A nanobody against the RNA-binding protein KhpA

The starting design was a 125-residue nanobody modelled against a helix and a neighbouring strand of the bacterial RNA-binding protein KhpA. All structures and binding outcomes here were computed rather than measured.

Target sequence: MEELVCYIVSKLVDNPDAVEVIETREEDRVHIQVYIAPEDMGKVIGRQGKIARSIRSIIKAVGTKEQVMVSVDFDERER

Starting nanobody: QVQLVESGGGSVQAGGSLRLSCAASGNISSIKTMGWFRQGPGKEREGVASILTAFGLTYYTDSVKGRFTISQDNAKNTIYLQMNSLKPEDTAMYFCAGYSHNLLGFGKLDKYDYWGRGTQVTVSS

Predicted starting complex, target first:
């Protein structure tokens, strides 16, 4: 799951050095935290959040198939 | 808990090639990002190449693109740095580093939990 997130985000951002993807697993729950440079945030979120919602939908479909509850959050990288 | 050991350094004339290896041992399943860093005389340590070990996504600093290639052999828990068309400016101590999460670039040096001792690469003109 996190590998798809890493791949998709790598195609969207101009500043990969600020990008970190952290996966946390607890039983049947998976949380994927994505940190992105402020200047790339719009590229990942998309107009009206459409890209971020598409990413979440893809990852939730994978999670459903693997019988885990998945969440994905996008946040700006602290400086 | 994780040990990184570099090898393959040495002296070579400009235009030559070297292949560095970094063997990982210990609790290696926790390592998601590995990278090569270098530090030249009187300079700060800088990123050279990195790889996300689970799926092989790579990143390179601009000065080495097209000349250096990072790769991995998961069966041997080893990453490599193939260095071609070497220049005197590539002279440095080369370090292998590891981190427990996915970094799409090099990130910051203080993110990496594990470091090797380094291997010297010297390129003479």
């Amino acid at each position: 799951m996190e590998e798809l997130v890493c791949y998709i985000v790598s195609k969207l951002v101009d500043n990969p050095d600020a990008v970190e993807v952290i996966e946390t697993r607890e039983e049947d729950r998976v949380h994927i935290q994505v940190y992105i440079a402020p200047e790339d945030m719009g590229k990942v979120i998309g107009r009206q959040g459409k890209i971020a919602r598409s990413i979440r939908s893809i990852i939730k479909a994978v999670g459903t198939k693997e019988q885990v509850m998945v969440s994905v959050d996008f946040d700006e990288r602290e400086r | 808990q994780v040990q990184l050991v570099e090898s393959g350094g040495g002296s070579v004339q400009a235009g030559g090639s070297l292949r560095l290896s970094c063997a990982a041992s210990g609790n290696i399943s926790s390592i998601k990002t590995m990278g090569w860093f270098r530090q030249g005389p009187g300079k700060e340590r800088e990123g050279v190449a990195s790889i996300l070990t689970a799926f092989g996504l790579t990143y390179y600093t601009d000065s080495v693109k097209g000349r250096f290639t990072i790769s991995q052999d998961n069966a041997k828990n080893t990453i490599y740095l193939q260095m071609n068309s070497l220049k005197p400016e590539d002279t440095a101590m080369y370090f292998c580093a590891g981190y427990s999460h996915n970094l799409l670039g090099f990130g910051k040096l203080d993110k990496y939990d594990y470091w090797g001792r380094g291997t010297q690469v010297t390129v003479s003109s």

Residues are numbered sequentially along each chain, not by an antibody scheme. The nanobody's CDR3 loop lay along the strand, where Asn102 and Leu104 formed backbone-to-backbone hydrogen bonds with target Val21 and Val19, respectively. The Leu104 side chain nestled among target Cys6, Val9, Ser10, Pro16 and Val19. In CDR2, Leu52 and Phe55 covered the helix, and Tyr59 met target Pro16. Binder Lys32 and Lys111 formed salt bridges with target Glu2 and Glu20, respectively.

This design was the first incumbent, the best so far, from which each candidate was made and against which it was judged. Every mutation was in the nanobody.

1. Tyrosine 59 to methionine, with phenylalanine 106 to serine, lowered predicted affinity. Tyr59 had rested on target Pro16, while Phe106 in CDR3 had hydrogen-bonded through its backbone to target Asp17. Removing two aromatic rings may have loosened the loops, but the candidate had no reliable modelled position in which to check this.

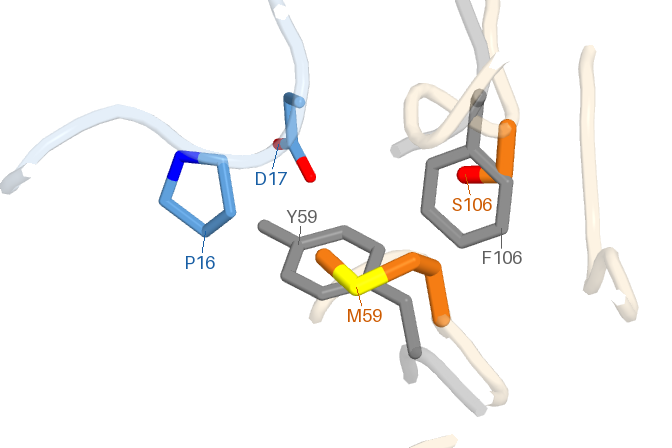
Tyrosine 59 to methionine and phenylalanine 106 to serine near target Pro16 and Asp17, with old side chains gray, new ones orange and target residues blue. Dashes in these pictures mark polar contacts in a single prediction; only those that persist from model to model count as bonds in the text.

2. Leucine 52 to isoleucine was paired with tyrosine 59 to methionine, and predicted affinity was far lower. The original CDR2 residues had touched target Cys6 and Pro16; the new contacts were uncertain. Isoleucine branches closer to the backbone than leucine and may have fitted poorly, although neither mutation was tested alone.

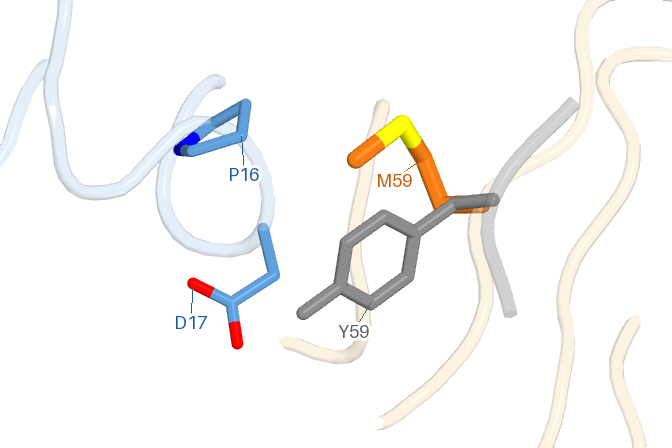
Tyrosine 59 to methionine beside target Pro16 and Asp17.

3. With leucine 52 to tyrosine and leucine 104 to phenylalanine, predicted affinity fell sharply. Both leucines had lain against target Cys6. No dependable complex emerged, but two larger, rigid rings could plausibly have crowded that patch.

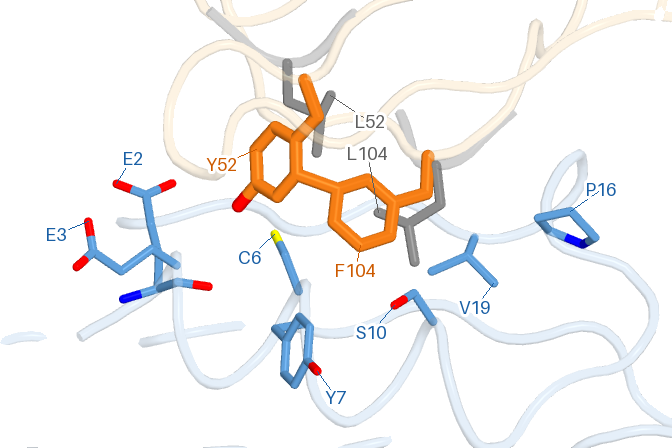
Leucine 52 to tyrosine and leucine 104 to phenylalanine, overlaid on the incumbent's pose near target Cys6, Ser10 and Val19.

4. Phenylalanine 55 to asparagine and glycine 105 to histidine gave much lower predicted affinity. Phe55 had covered target Glu3 and Cys6, and Gly105 had only grazed target Pro16 and Asp17. Lost hydrophobic cover or a strained CDR3 turn might account for the result, though the candidate's placement was unresolved.

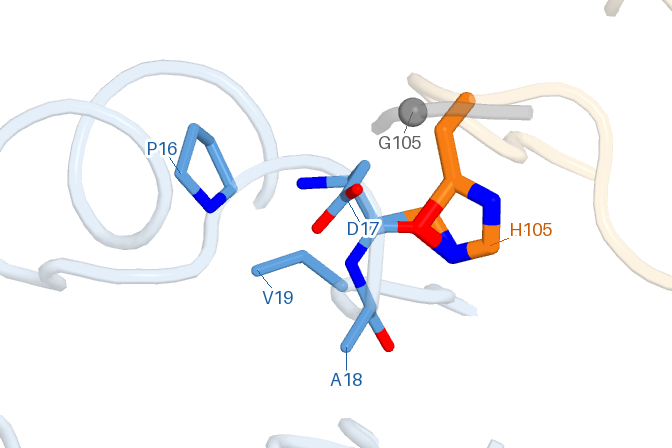
Glycine 105 to histidine beside target Pro16, Asp17, Ala18 and Val19.

5. This candidate combined phenylalanine 55 to isoleucine, tyrosine 99 to arginine and glycine 105 to phenylalanine; its predicted affinity was far lower. Tyr99 had hydrogen-bonded to target Glu20, which arginine could in principle also engage, but no trustworthy pose was found. As in the previous candidate, position 55 lost its ring and position 105 gained bulk, so their effects remained entangled.

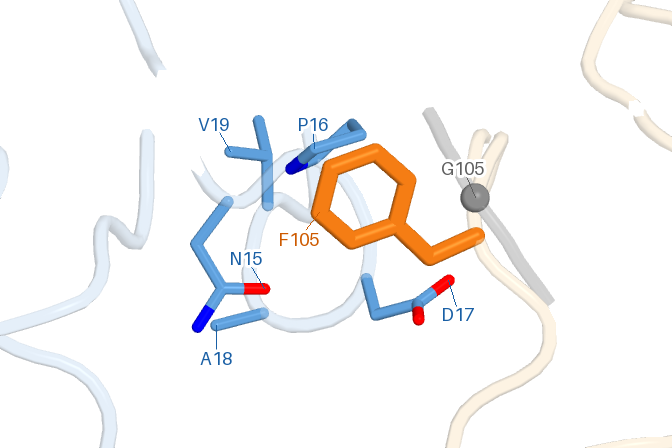
Glycine 105 to phenylalanine, overlaid on the incumbent's pose beside target Asn15 through Val19.

6. Leucine 52 to threonine, with phenylalanine 106 to arginine, made predicted affinity far higher. Arg106 kept the backbone hydrogen bond to target Asp17 and added packing and a salt bridge there, despite lying near the positive target Arg79. Thr52 gave up the contact with target Cys6. Elsewhere, binder Lys32 gained a salt bridge to target Glu3, Leu57 reached target Tyr7 and His101 hydrogen-bonded to target Glu2, while Leu104 left target Val9. Better charge pairing or a resettled interface may have been responsible. This candidate became the incumbent.

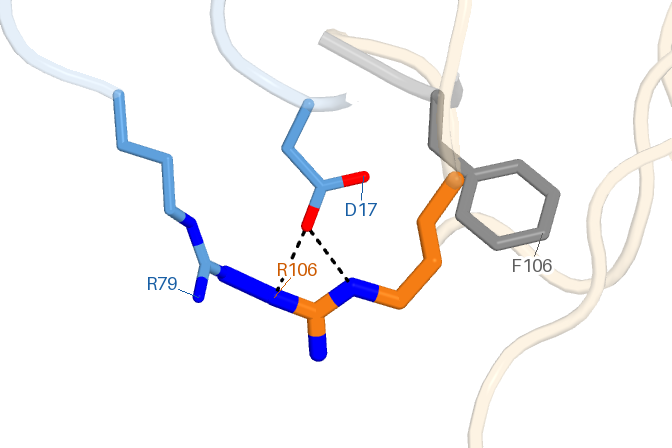
Phenylalanine 106 to arginine with target Asp17 and Arg79.

7. After leucine 103 to methionine and leucine 104 to phenylalanine, predicted affinity was much lower. Leu103 had leaned on target Glu20, between the two binder residues that paired with the target strand. The new contacts could not be established, but a ring at 104 may have prised that pairing apart.

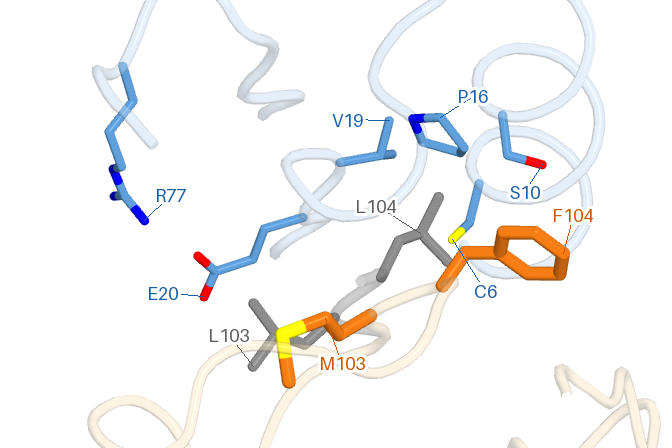
Leucine 103 to methionine and leucine 104 to phenylalanine near target Cys6, Pro16, Val19 and Glu20.

8. Arginine 106 to valine and lysine 108 to glutamine gave higher predicted affinity. Lys108 in CDR3 had sat against target Arg79 and near target Arg77, where repulsion was likely. Neutral Gln108 instead hydrogen-bonded to the target backbone at Asp17 and Val19 and touched Asp17 and Ala18. Val106 lost the salt bridge but kept its backbone bond to target Asp17, and binder Gly107 added another. The salt bridge thus seemed dispensable, at least with less like charge and more hydrogen bonding nearby. Both mutations were carried forward.

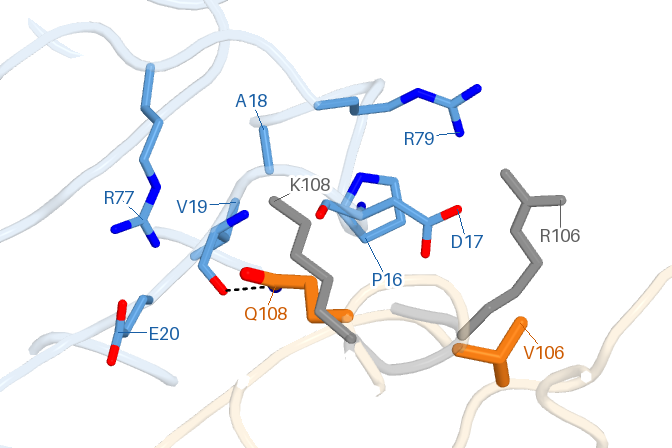
Arginine 106 to valine and lysine 108 to glutamine near target Asp17, Val19, Arg77 and Arg79.

9. Tyrosine 99 to phenylalanine, histidine 101 to phenylalanine and leucine 104 to isoleucine lowered predicted affinity greatly. The first two mutations removed polar groups from residues that had hydrogen-bonded to target Glu20 and Glu2. The third reshaped the side chain lying between the target's helix and strand. Without a credible complex, any of them could have been the cause.

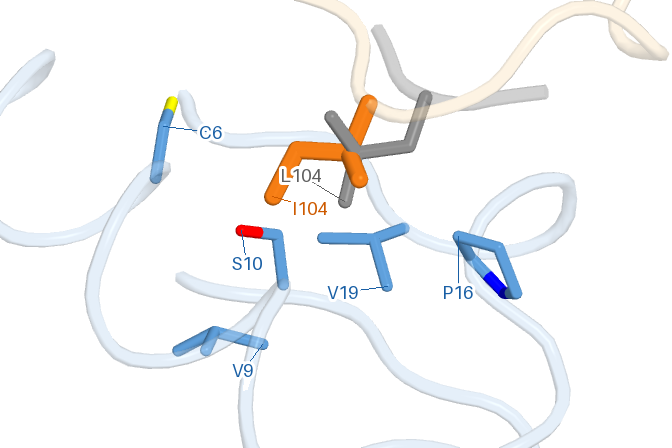
Leucine 104 to isoleucine among target Cys6, Val9, Ser10, Pro16 and Val19.

10. For leucine 57 to proline, tyrosine 59 to phenylalanine and leucine 104 to aspartate, predicted affinity was far lower. Leu57 and Tyr59 had contacted target Tyr7 and Pro16. The candidate could not be placed reliably; proline may have distorted CDR2, and aspartate would have brought a charge into Leu104's largely nonpolar site.

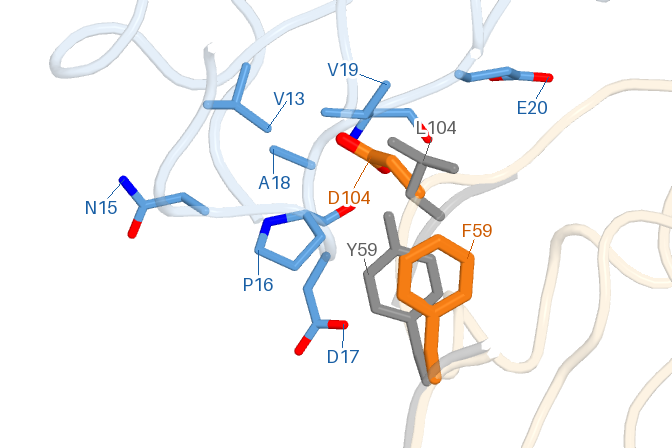
Leucine 104 to aspartate and tyrosine 59 to phenylalanine, overlaid on the incumbent's pose near target Pro16, Asp17 and Val19.

11. Phenylalanine 55 to methionine came with leucine 57 to tyrosine, and predicted affinity dropped. On the target helix, Phe55 had touched Leu4 and Tyr7, whereas Met55 touched Glu3, Cys6 and Tyr7. Binder position 57 moved from target Tyr7 to Ser10. Although other contacts appeared, Lys32 lost its salt bridge to target Glu3 and His101 let go of target Glu2, losses that perhaps outweighed the gains.

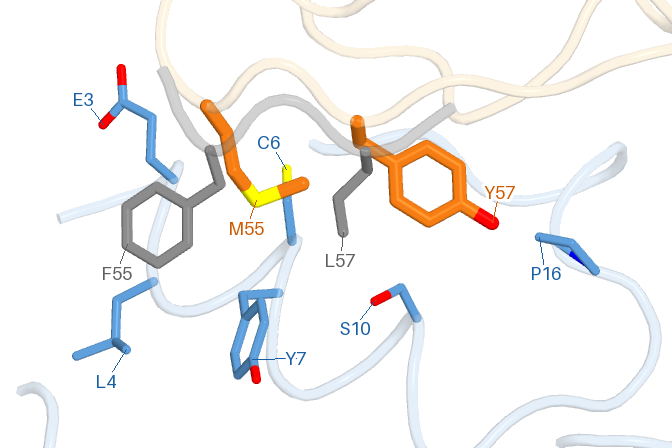
Phenylalanine 55 to methionine and leucine 57 to tyrosine along target Glu3, Leu4, Cys6, Tyr7 and Ser10.

12. Alanine 54 to threonine, leucine 103 to histidine and lysine 111 to tyrosine left predicted affinity much lower. Ala54 had touched target Glu3, and the other two had lain against target Glu20. Tyrosine could not replace the lysine's salt bridge there, a plausible cost, though the new arrangement was too uncertain to interpret.

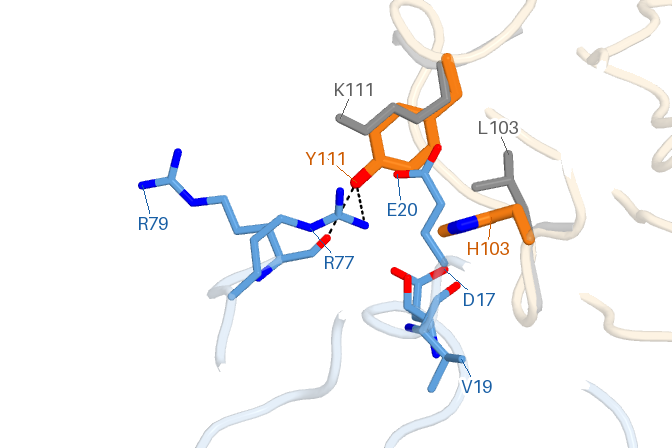
Lysine 111 to tyrosine and leucine 103 to histidine near target Glu20, Arg77 and Arg79.

13. With valine 106 to asparagine and glycine 107 to proline, predicted affinity was far lower. Both backbone hydrogen bonds to target Asp17 disappeared: Asn106 merely brushed it, and Pro107 made no lasting contact. Proline lacks a backbone NH and restricts loop shape, which probably disrupted this turn. Binder Phe55, Tyr59 and Tyr99 also lost some of their earlier packing.

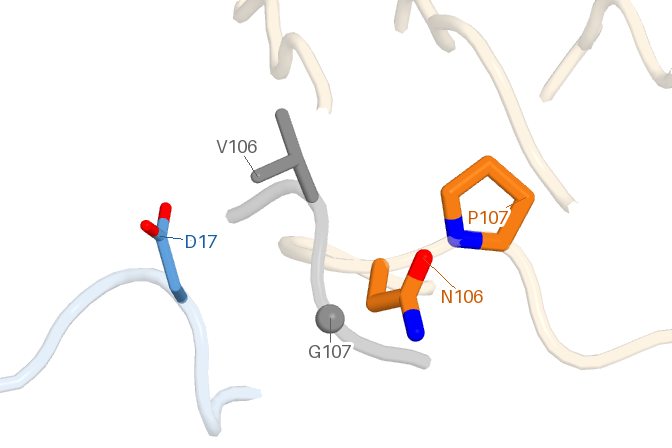
Valine 106 to asparagine and glycine 107 to proline beside target Asp17.

14. Lysine 32 to arginine, together with alanine 54 to lysine, lowered predicted affinity. Lys32 in CDR1 had formed salt bridges with target Glu2 and Glu3, but Arg32 paired only with Glu2. Lys54 touched target Glu3, as alanine had, without forming a salt bridge. Binder His101 and Asn102 each lost hydrogen bonding to target Glu2, suggesting that geometry mattered more than added positive charge.

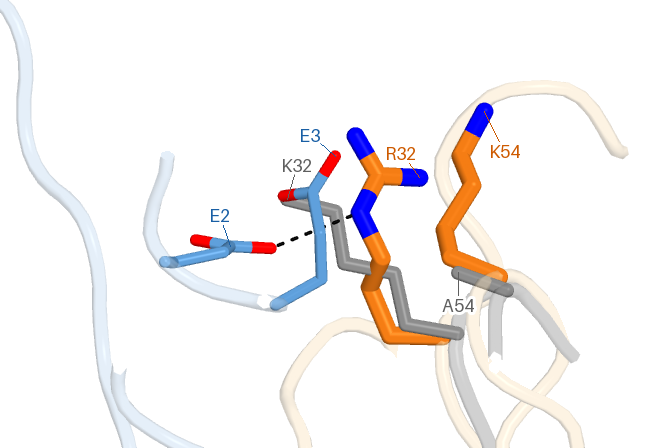
Lysine 32 to arginine and alanine 54 to lysine beside target Glu2 and Glu3.

15. This candidate combined threonine 52 to leucine, asparagine 102 to serine and aspartate 113 to glutamine; its predicted affinity was higher. Leu52 restored the original contact with target Cys6. The smaller Ser102 stopped packing against target Glu2 but preserved the hydrogen bonds to it and to target Val21. Position 113 made no stable contact in either form, while Lys32 lost its salt bridge to target Glu3. Renewed hydrophobic packing may have helped, but no mutation was isolated. All three were kept.

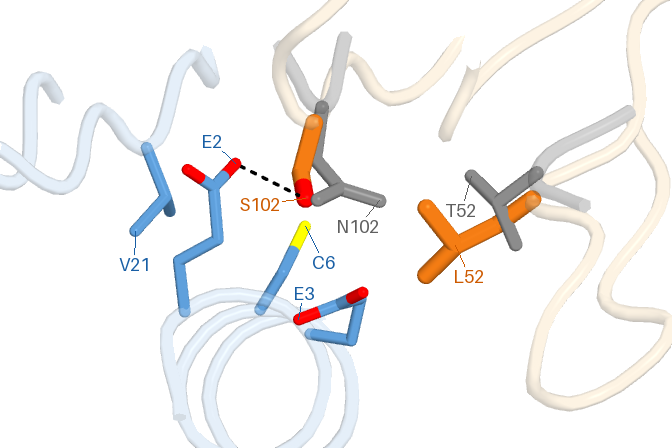
Asparagine 102 to serine and threonine 52 to leucine with target Glu2, Glu3, Cys6 and Val21.

16. Histidine 101 to arginine, leucine 104 to phenylalanine and valine 106 to histidine gave far lower predicted affinity. His101 had engaged target Glu2 and Ile22, and the Val106 backbone had bonded to target Asp17. No convincing pose resulted, as with every candidate carrying Phe104, again consistent with crowding beside the target strand.

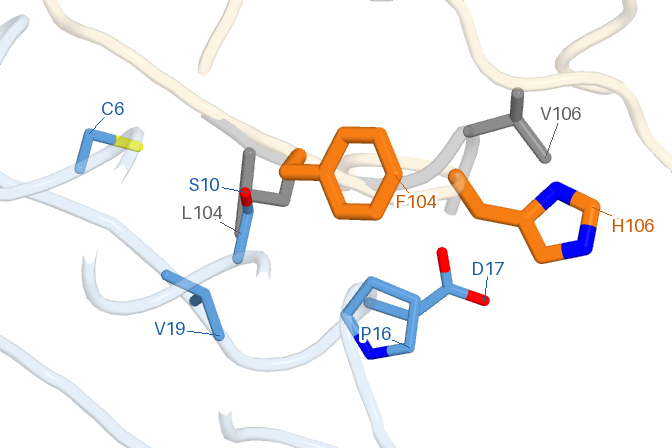
Leucine 104 to phenylalanine and valine 106 to histidine, overlaid on the incumbent's pose near target Cys6, Pro16, Asp17 and Val19.

The best design was candidate 15, with a confidently modelled interface and far higher predicted affinity than the start. It differed from the start by asparagine 102 to serine, phenylalanine 106 to valine, lysine 108 to glutamine and aspartate 113 to glutamine.

Final nanobody: QVQLVESGGGSVQAGGSLRLSCAASGNISSIKTMGWFRQGPGKEREGVASILTAFGLTYYTDSVKGRFTISQDNAKNTIYLQMNSLKPEDTAMYFCAGYSHSLLGVGQLDKYQYWGRGTQVTVSS

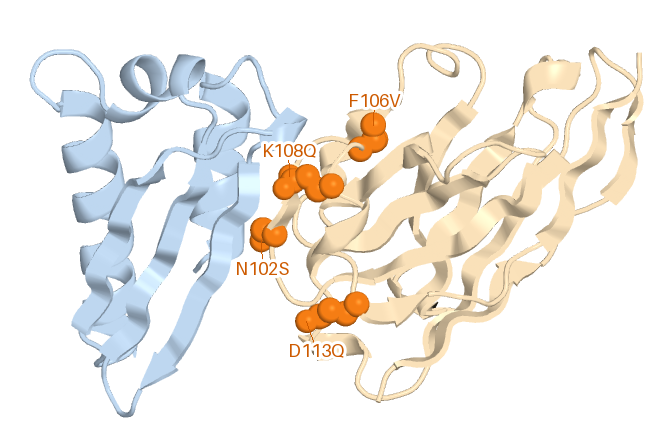
The final complex, with the target pale blue, the binder pale orange and side chains that differ from the start as orange spheres.

Against KhpA, the predictions favored a CDR3 that paired its backbone with target Val19 and Val21, with a small polar residue at 102 and leucine at 104. They also favored a turn at 106 and 107 offering backbone hydrogen bonds to target Asp17, followed by neutral, polar Gln108. Hydrophobic Leu52 and Phe55 covered the target helix, and aromatic Tyr59 met target Pro16. Target Glu2 was served by positive Lys32 and polar His101, and target Glu20 by Tyr99, Leu103 and positive Lys111.

The predictions disfavored replacing Leu104, enlarging Gly105, putting proline at 107, removing the rings at 55 or 59, and stripping the target's glutamates of their partners. Because mutations always came in groups, each of these preferences remained an inference.